Interviewer: The target is a BRCT domain-containing protein from Legionella, possibly just one domain of it: MVRFHLPAQKPYHTLDALEFSEKTFHLLGNFRSCKTKKEFGERIENLGGKIRGEGQTKNLNFKNTDYFVVGDNHYKEGQNGNKISRVDSYNSRHAPQEQIPKISESHCNELMEKYLQLKPK

The starting design is a 65-residue minibinder: SLRERLKKFFDNDDTETILKVFDKVENDLGLSITSPEGRATITALLEDAYFPDQYIDNVLRIAAQ

Structure prediction before any mutation:
Amino acid sequence: MVRFHLPAQKPYHTLDALEFSEKTFHLLGNFRSCKTKKEFGERIENLGGKIRGEGQTKNLNFKNTDYFVVGDNHYKEGQNGNKISRVDSYNSRHAPQEQIPKISESHCNELMEKYLQLKPK
Amino acid sequence: SLRERLKKFFDNDDTETILKVFDKVENDLGLSITSPEGRATITALLEDAYFPDQYIDNVLRIAAQ
Repeated sequence: MVRFHLPAQKPYHTLDALEFSEKTFHLLGNFRSCKTKKEFGERIENLGGKIRGEGQTKNLNFKNTDYFVVGDNHYKEGQNGNKISRVDSYNSRHAPQEQIPKISESHCNELMEKYLQLKPK
Repeated sequence: SLRERLKKFFDNDDTETILKVFDKVENDLGLSITSPEGRATITALLEDAYFPDQYIDNVLRIAAQ
């Protein structure tokens, strides 16, 4: 009951900076820097972001998602590579400026730290 | 069952998406999911959901069992 033969995951996008407020983040897989995906999502929500990938929002919605964030442990129990492959399929059919950035958990943490450092006061 | 066979390869959300596609093809469109027309329609609907080609091939293979 091994997975189908699947194409390799496409590389992550890399961003210089990220505005979190009013953006929708779809969280995929298992996260390393928090005990739960919910905890990671709460950090983004504290910065004004909106979260998908929990409860009733697990289905992919390419029209209402600004960023995909893939947990560093995304192949652990409870994670399914199918959704990551669908994100890669979507992006491969769109020009770079129309793609939905797929960023790693580690990169998202870096972007959150940069965001907090740039806030005045 | 078809659901059980799909769950060996897909998570619950994707399995339910695939089953809704099968239901639409069979019950709304009146096509057998194993007919050439049914298979083509399943393919188009799953492509619209951005399933990779290999996933779609496997879905069609499972439907034929």

Where do they meet?

Designer: The site combines a helical stretch of the target, from Gln79 to Arg93, with loop residues including Phe4, Leu6, Lys58, Asn59, Phe62 and His94. All structures and outcomes here are model predictions, untested by experiment. Each design is compared with its parent, the best one so far.

Interviewer: Would you expect Y50K to destabilise the binder–target complex?

Designer: Yes, the complex is likely destabilised. Tyr50, in a binder loop, rests against the target's Phe62, Ser89, Tyr90, Arg93 and His94, and its backbone hydrogen-bonds to Ser89. With lysine, the binder has no reliable placement. A flexible cation probably substitutes poorly for a ring among aromatic neighbours and an arginine.

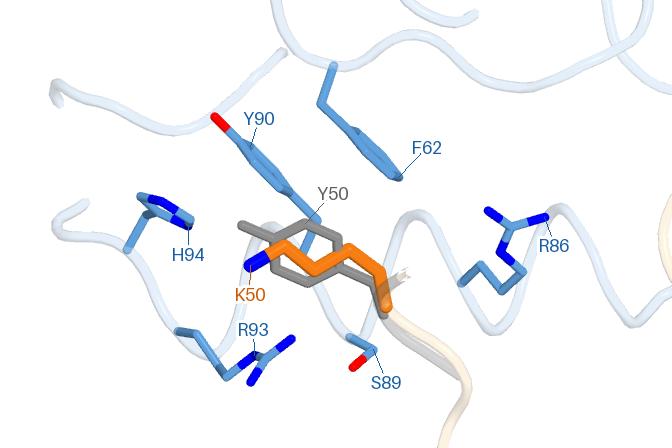
Y50K is overlaid on the parent's pose near Phe62, Tyr90 and Arg93, with the old side chain gray, the new one orange and target residues blue. Dashes in these pictures mark polar contacts in a single prediction; the text goes by what most predictions agree on, which may be fewer bonds.

Interviewer: What would you expect Y55H to do to binding strength, if anything?

Designer: Probably strengthen it. Tyr55, in the binder's fourth helix, touches the target's Leu6, Asn82 and Ser85 and hydrogen-bonds to the latter two. Histidine keeps only the packing against Asn82, so the contacts don't explain the gain. This design becomes the parent.

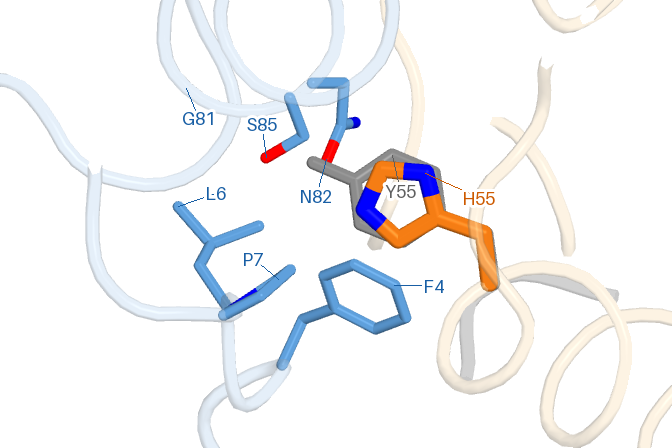
Y55H is shown with the target's Leu6, Asn82 and Ser85.

Interviewer: What is the net effect on binding when the parent takes Y50F?

Designer: A predicted net loss. Phenylalanine keeps the ring that sits among the target's Phe62, Tyr90 and His94, yet the binding arrangement becomes uncertain. The missing hydroxyl is no obvious explanation, since tyrosine's hydrogen bond to Ser89 involves the backbone.

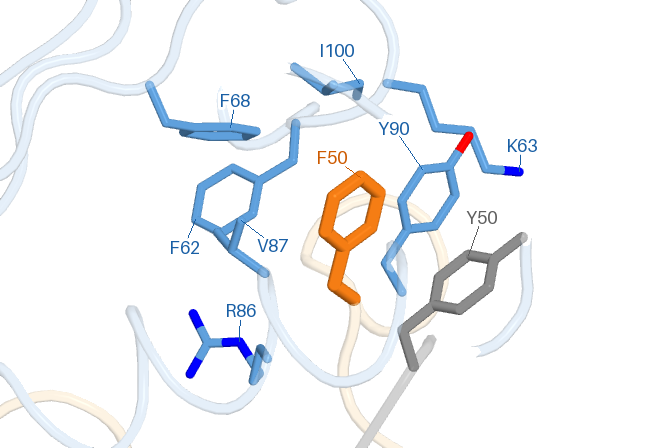
Y50F is shown with the target's Phe62, Arg86 and Tyr90.

Interviewer: Would you expect F10H to destabilise the complex?

Designer: Yes, it likely does. Phe10, in the loop after the binder's first helix, lies against the target's Phe4 and Asn82. Histidine leaves the docking unresolved, perhaps because a smaller, more polar ring partners Phe4 less well.

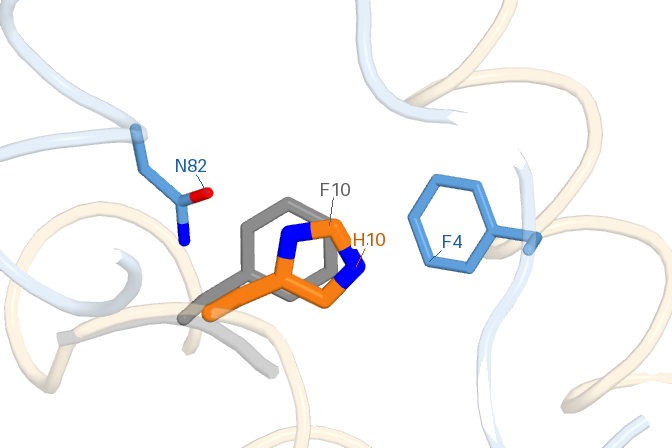
F10H is shown beside the target's Phe4 and Asn82.

Interviewer: What would D11R and H55M together do to binding strength?

Designer: Probably weaken it greatly. The binder's loop residue Asp11 forms a salt bridge with the target's Lys83, while His55 touches Asn82. No dependable pose emerges for the pair. Arginine could repel Lys83, but I can't separate its effect from methionine's.

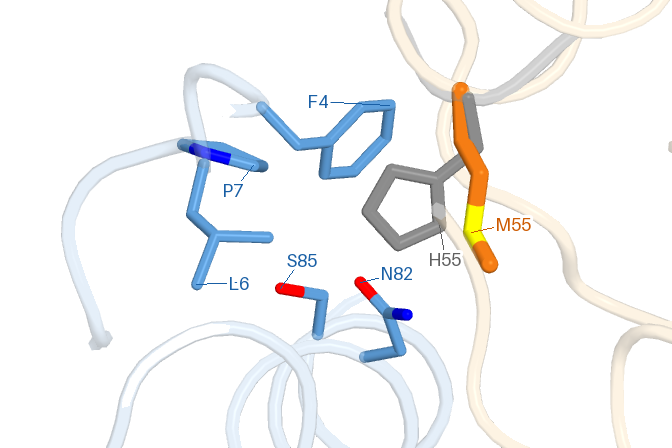
H55M is overlaid on the parent's pose near the target's Leu6, Asn82 and Ser85.

Interviewer: What is the net effect of E47Q?

Designer: Essentially none is predicted. Glu47, in the binder's third helix, makes a backbone hydrogen bond to the target's Arg93, and glutamine preserves it. Elsewhere, the binder's His55 picks up contact with the target's Leu6. The negative charge seems dispensable, and the parent stays.

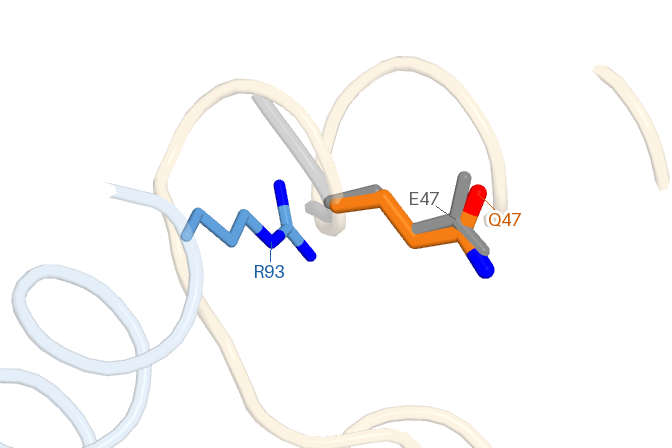
E47Q is shown beside the target's Arg93.

Interviewer: Would you expect E47P with F51L to destabilise the complex?

Designer: Yes, likely severely. In the parent, Glu47 bonds to the target's Arg93 and the binder's loop residue Phe51 lies against Arg86. The variant has no trustworthy pose. Proline may distort the helix, and leucine lacks an aromatic face to offer arginine, but either or both could be responsible.

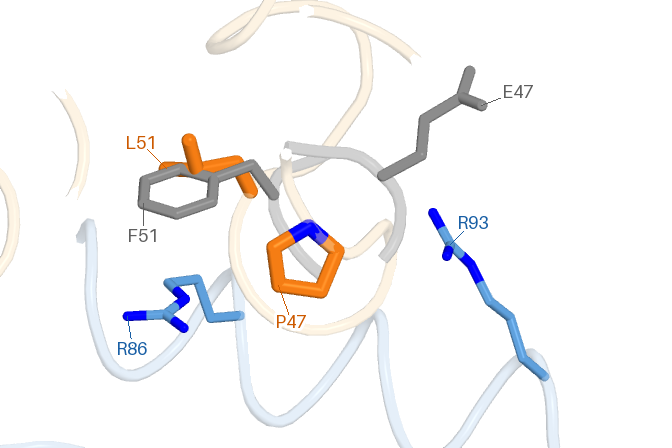
E47P and F51L are overlaid on the parent's pose near the target's Arg86 and Arg93.

Interviewer: What, if anything, would Q54K do to binding strength?

Designer: Probably weaken it. Gln54, in the binder's fourth helix, only grazes the target's His5 and Pro7, yet lysine makes the placement uncertain. Such light contacts don't account for the loss.

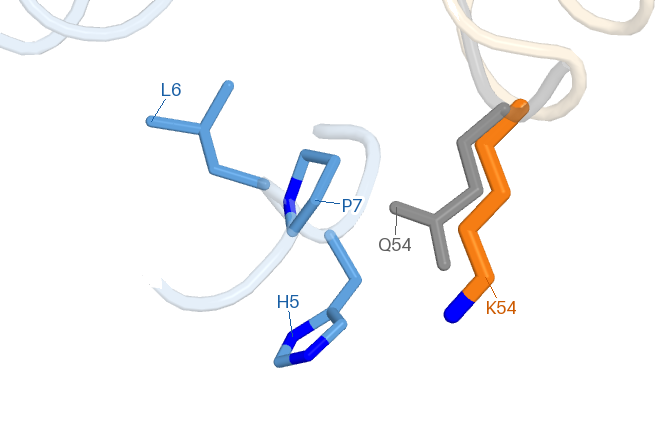
Q54K is shown with the target's His5, Leu6 and Pro7.

Interviewer: What is the net effect when the parent is altered to give the E47R variant?

Designer: A predicted net gain in binding. The backbone hydrogen bond to the target's Arg93 persists, and the binder's Lys7 gains one to the target's Gln79. Arginine adds no contact of its own, so the benefit may be indirect. E47R is carried forward.

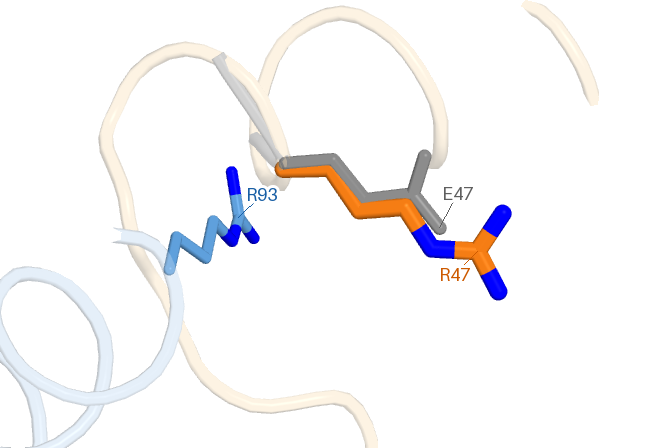
E47R is shown beside the target's Arg93.

Interviewer: Would you expect D14W to destabilise the complex?

Designer: Yes, it is likely much less stable. Asp14, in the binder's second helix, forms salt bridges with the target's Lys83 and Arg86. With tryptophan, the binder finds no settled position. A bulky neutral ring cannot replace that charge pairing and may crowd the site.

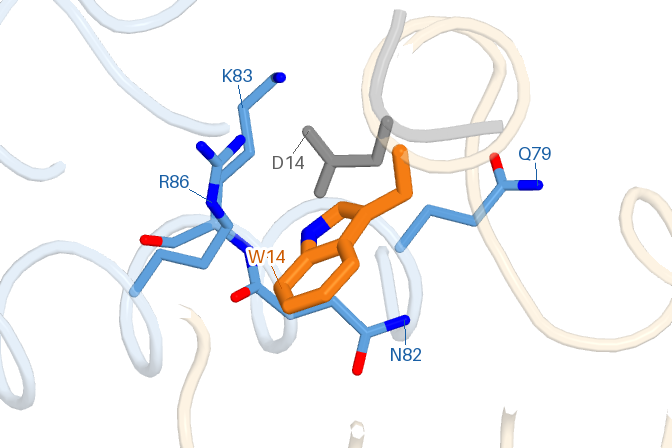
D14W is overlaid on the parent's pose near the target's Lys83 and Arg86.

Interviewer: What would you expect D11L with F51Y to do to binding?

Designer: Probably weaken it sharply. In this parent, Asp11 touches the target's Gln79 and pairs with Lys83, while Phe51 rests on Arg86. The variant's arrangement is unresolved. Leucine removes a charge and tyrosine adds a hydroxyl, but this design can't apportion the loss.

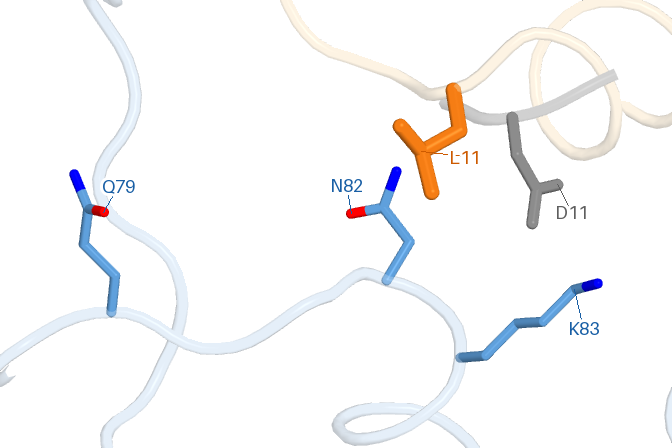
D11L is shown with the target's Gln79, Asn82 and Lys83.

Interviewer: What is the net effect of F10W?

Designer: A net gain, by prediction. Like phenylalanine in this parent, tryptophan contacts the target's Phe4 and Asn82 and makes a backbone hydrogen bond to Gln79. Its broader ring may cover the same partners better, which would also fit histidine's poorer showing. It joins the parent.

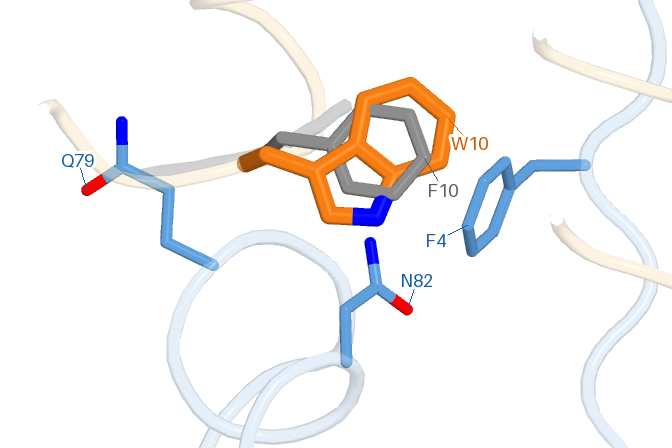
F10W is shown with the target's Phe4, Gln79 and Asn82.

Interviewer: Would you expect D13L to destabilise the complex?

Designer: Yes, likely by a lot. Asp13, in the binder's second helix, sits against the target's Lys58 and Asn59. Leucine yields no reliable pose, plausibly because a larger, greasy side chain suits these polar neighbours badly.

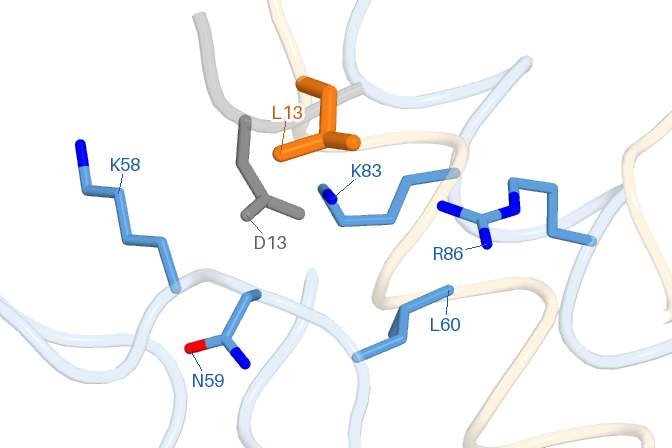
D13L is overlaid on the parent's pose near the target's Lys58, Asn59 and Lys83.

Interviewer: What would K8R do to binding strength, if anything?

Designer: Probably nothing. At this position in the binder's first helix, neither lysine nor arginine holds a lasting contact with the target. The binder's Trp10 loses contact with the target's Phe4, at no evident cost. The parent stays.

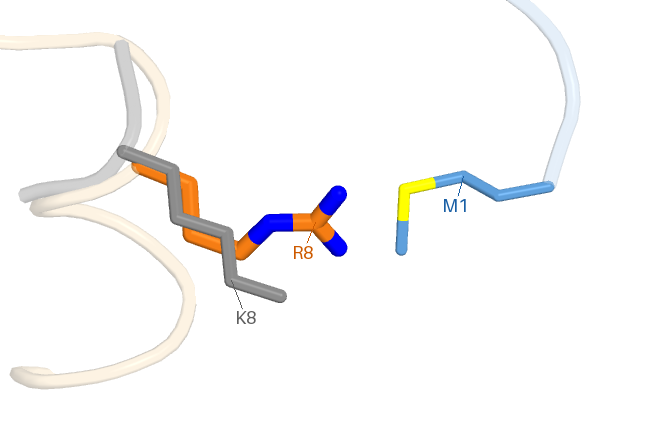
K8R is shown with the target's Met1.

Interviewer: What is the net effect of D13T together with Y50F?

Designer: A predicted net gain, and both are carried forward. Thr13 keeps aspartate's contacts with the target's Lys58 and Asn59 and adds a hydrogen bond to Lys83. Phe50 retains tyrosine's neighbours and backbone bond, and also packs against the target's Ser89. Meanwhile, the binder's Trp10 loses contact with Asn82, as does its Pro52 with Arg86.

Threonine's new bond is an appealing explanation, since Y50F alone fares worse. But that result comes from an earlier parent, so neither replacement can take the credit.

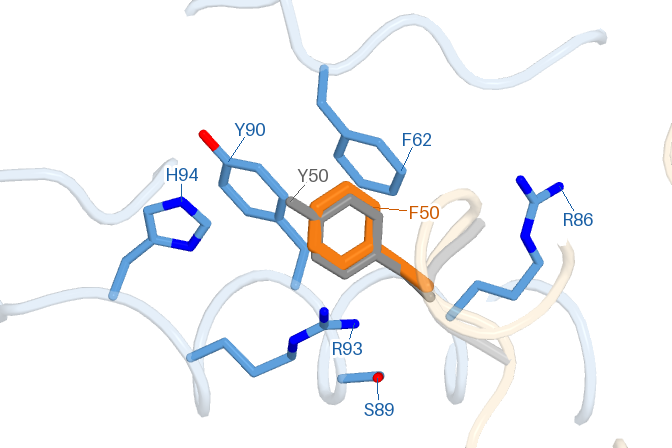
Y50F is shown among the target's Phe62, Ser89, Tyr90, Arg93 and His94.

Interviewer: Would you expect R47K with F51L to destabilise the complex?

Designer: Yes, likely to a large degree. Yet Lys47 keeps the backbone bond to the target's Arg93, Leu51 still touches Arg86, and the binder's Trp10 regains Asn82. The contacts offer little explanation. Both designs containing F51L fare much worse, which suggests the ring matters, though neither isolates it.

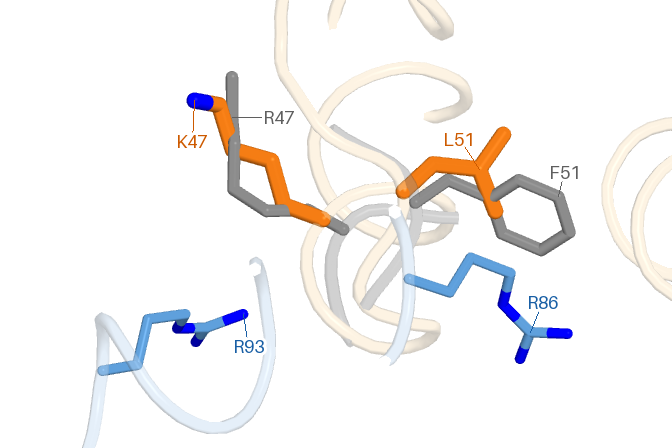
R47K and F51L are shown with the target's Arg86 and Arg93.

Interviewer: What would you expect D11L alone to do to binding strength?

Designer: Probably weaken it greatly. Aspartate's contact with the target's Gln79 and salt bridge to Lys83 give way to an uncertain pose. Here leucine alone is enough for the loss. Every design replacing Asp11 fares much worse, so its charge pairing probably matters.

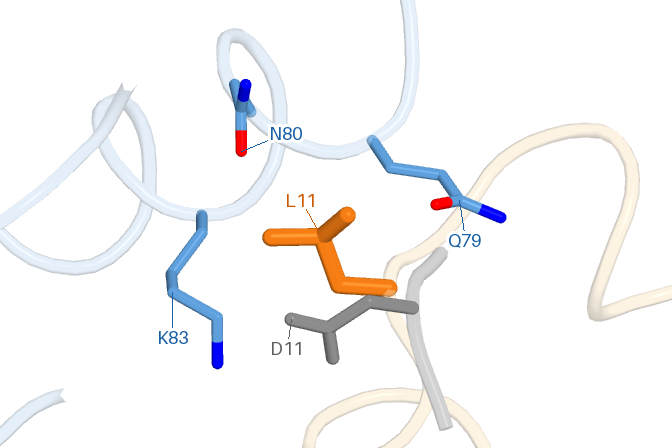
D11L is overlaid on the parent's pose near the target's Gln79 and Lys83.

Interviewer: What is the net effect when the parent takes R47D?

Designer: A large predicted loss in binding. Aspartate keeps the backbone bond to the target's Arg93 and even adds a salt bridge to it. Elsewhere, the binder's Trp10 gains contact with Asn82 and its His55 hydrogen-bonds to that residue, while His55 leaves the target's Leu6 and the binder's Pro52 leaves Ser89. Those shifts, or aspartate's weak preference for helices, might outweigh the bridge. Charge alone seems an unlikely cause, since glutamate and glutamine perform alike.

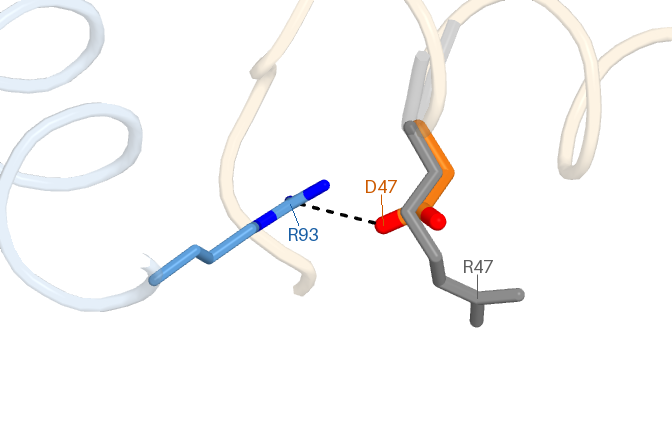
R47D is shown beside the target's Arg93.

Interviewer: Which design comes out best overall?

Designer: The one carrying F10W, D13T, E47R, Y50F and Y55H: SLRERLKKFWDNTDTETILKVFDKVENDLGLSITSPEGRATITALLRDAFFPDQHIDNVLRIAAQ

It is predicted to bind far better than the start, with a confidently modelled interface.

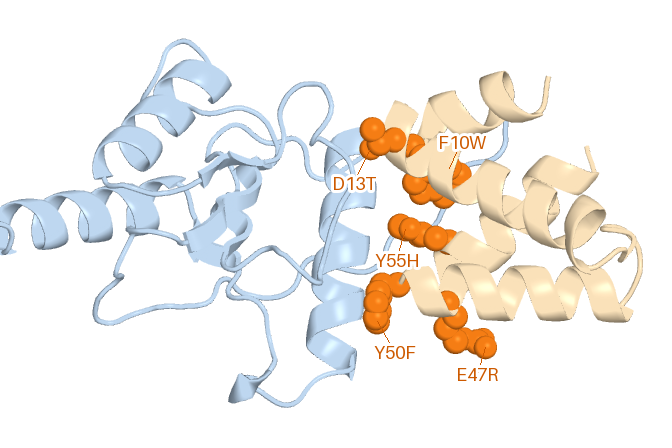
The final complex is shown with the target pale blue, the binder pale orange and the side chains that differ from the start as orange spheres.

Interviewer: What does this target want from a binder?

Designer: The predictions favor aspartates at binder positions 11 and 14, facing the target's Lys83 and, for Asp14, Arg86. Nearby, position 13 suits a small polar residue, with threonine in the best design.

They also favor aromatic side chains on the binder: Trp10 alongside Phe9 at the target's Phe4, a ring at position 50 among the target's Phe62, Tyr90, Arg93 and His94, and, less certainly, Phe51 against Arg86. Whether position 50 does better with phenylalanine or tyrosine may depend on the rest of the binder. Histidine is preferred to tyrosine at 55, and arginine does best at 47, although its bond to the target runs through the backbone.

The predictions argue against leucine at 11 or 13, tryptophan at 14, histidine at 10, lysine at 50 or 54, and aspartate at 47, where even an added salt bridge comes with weaker predicted binding.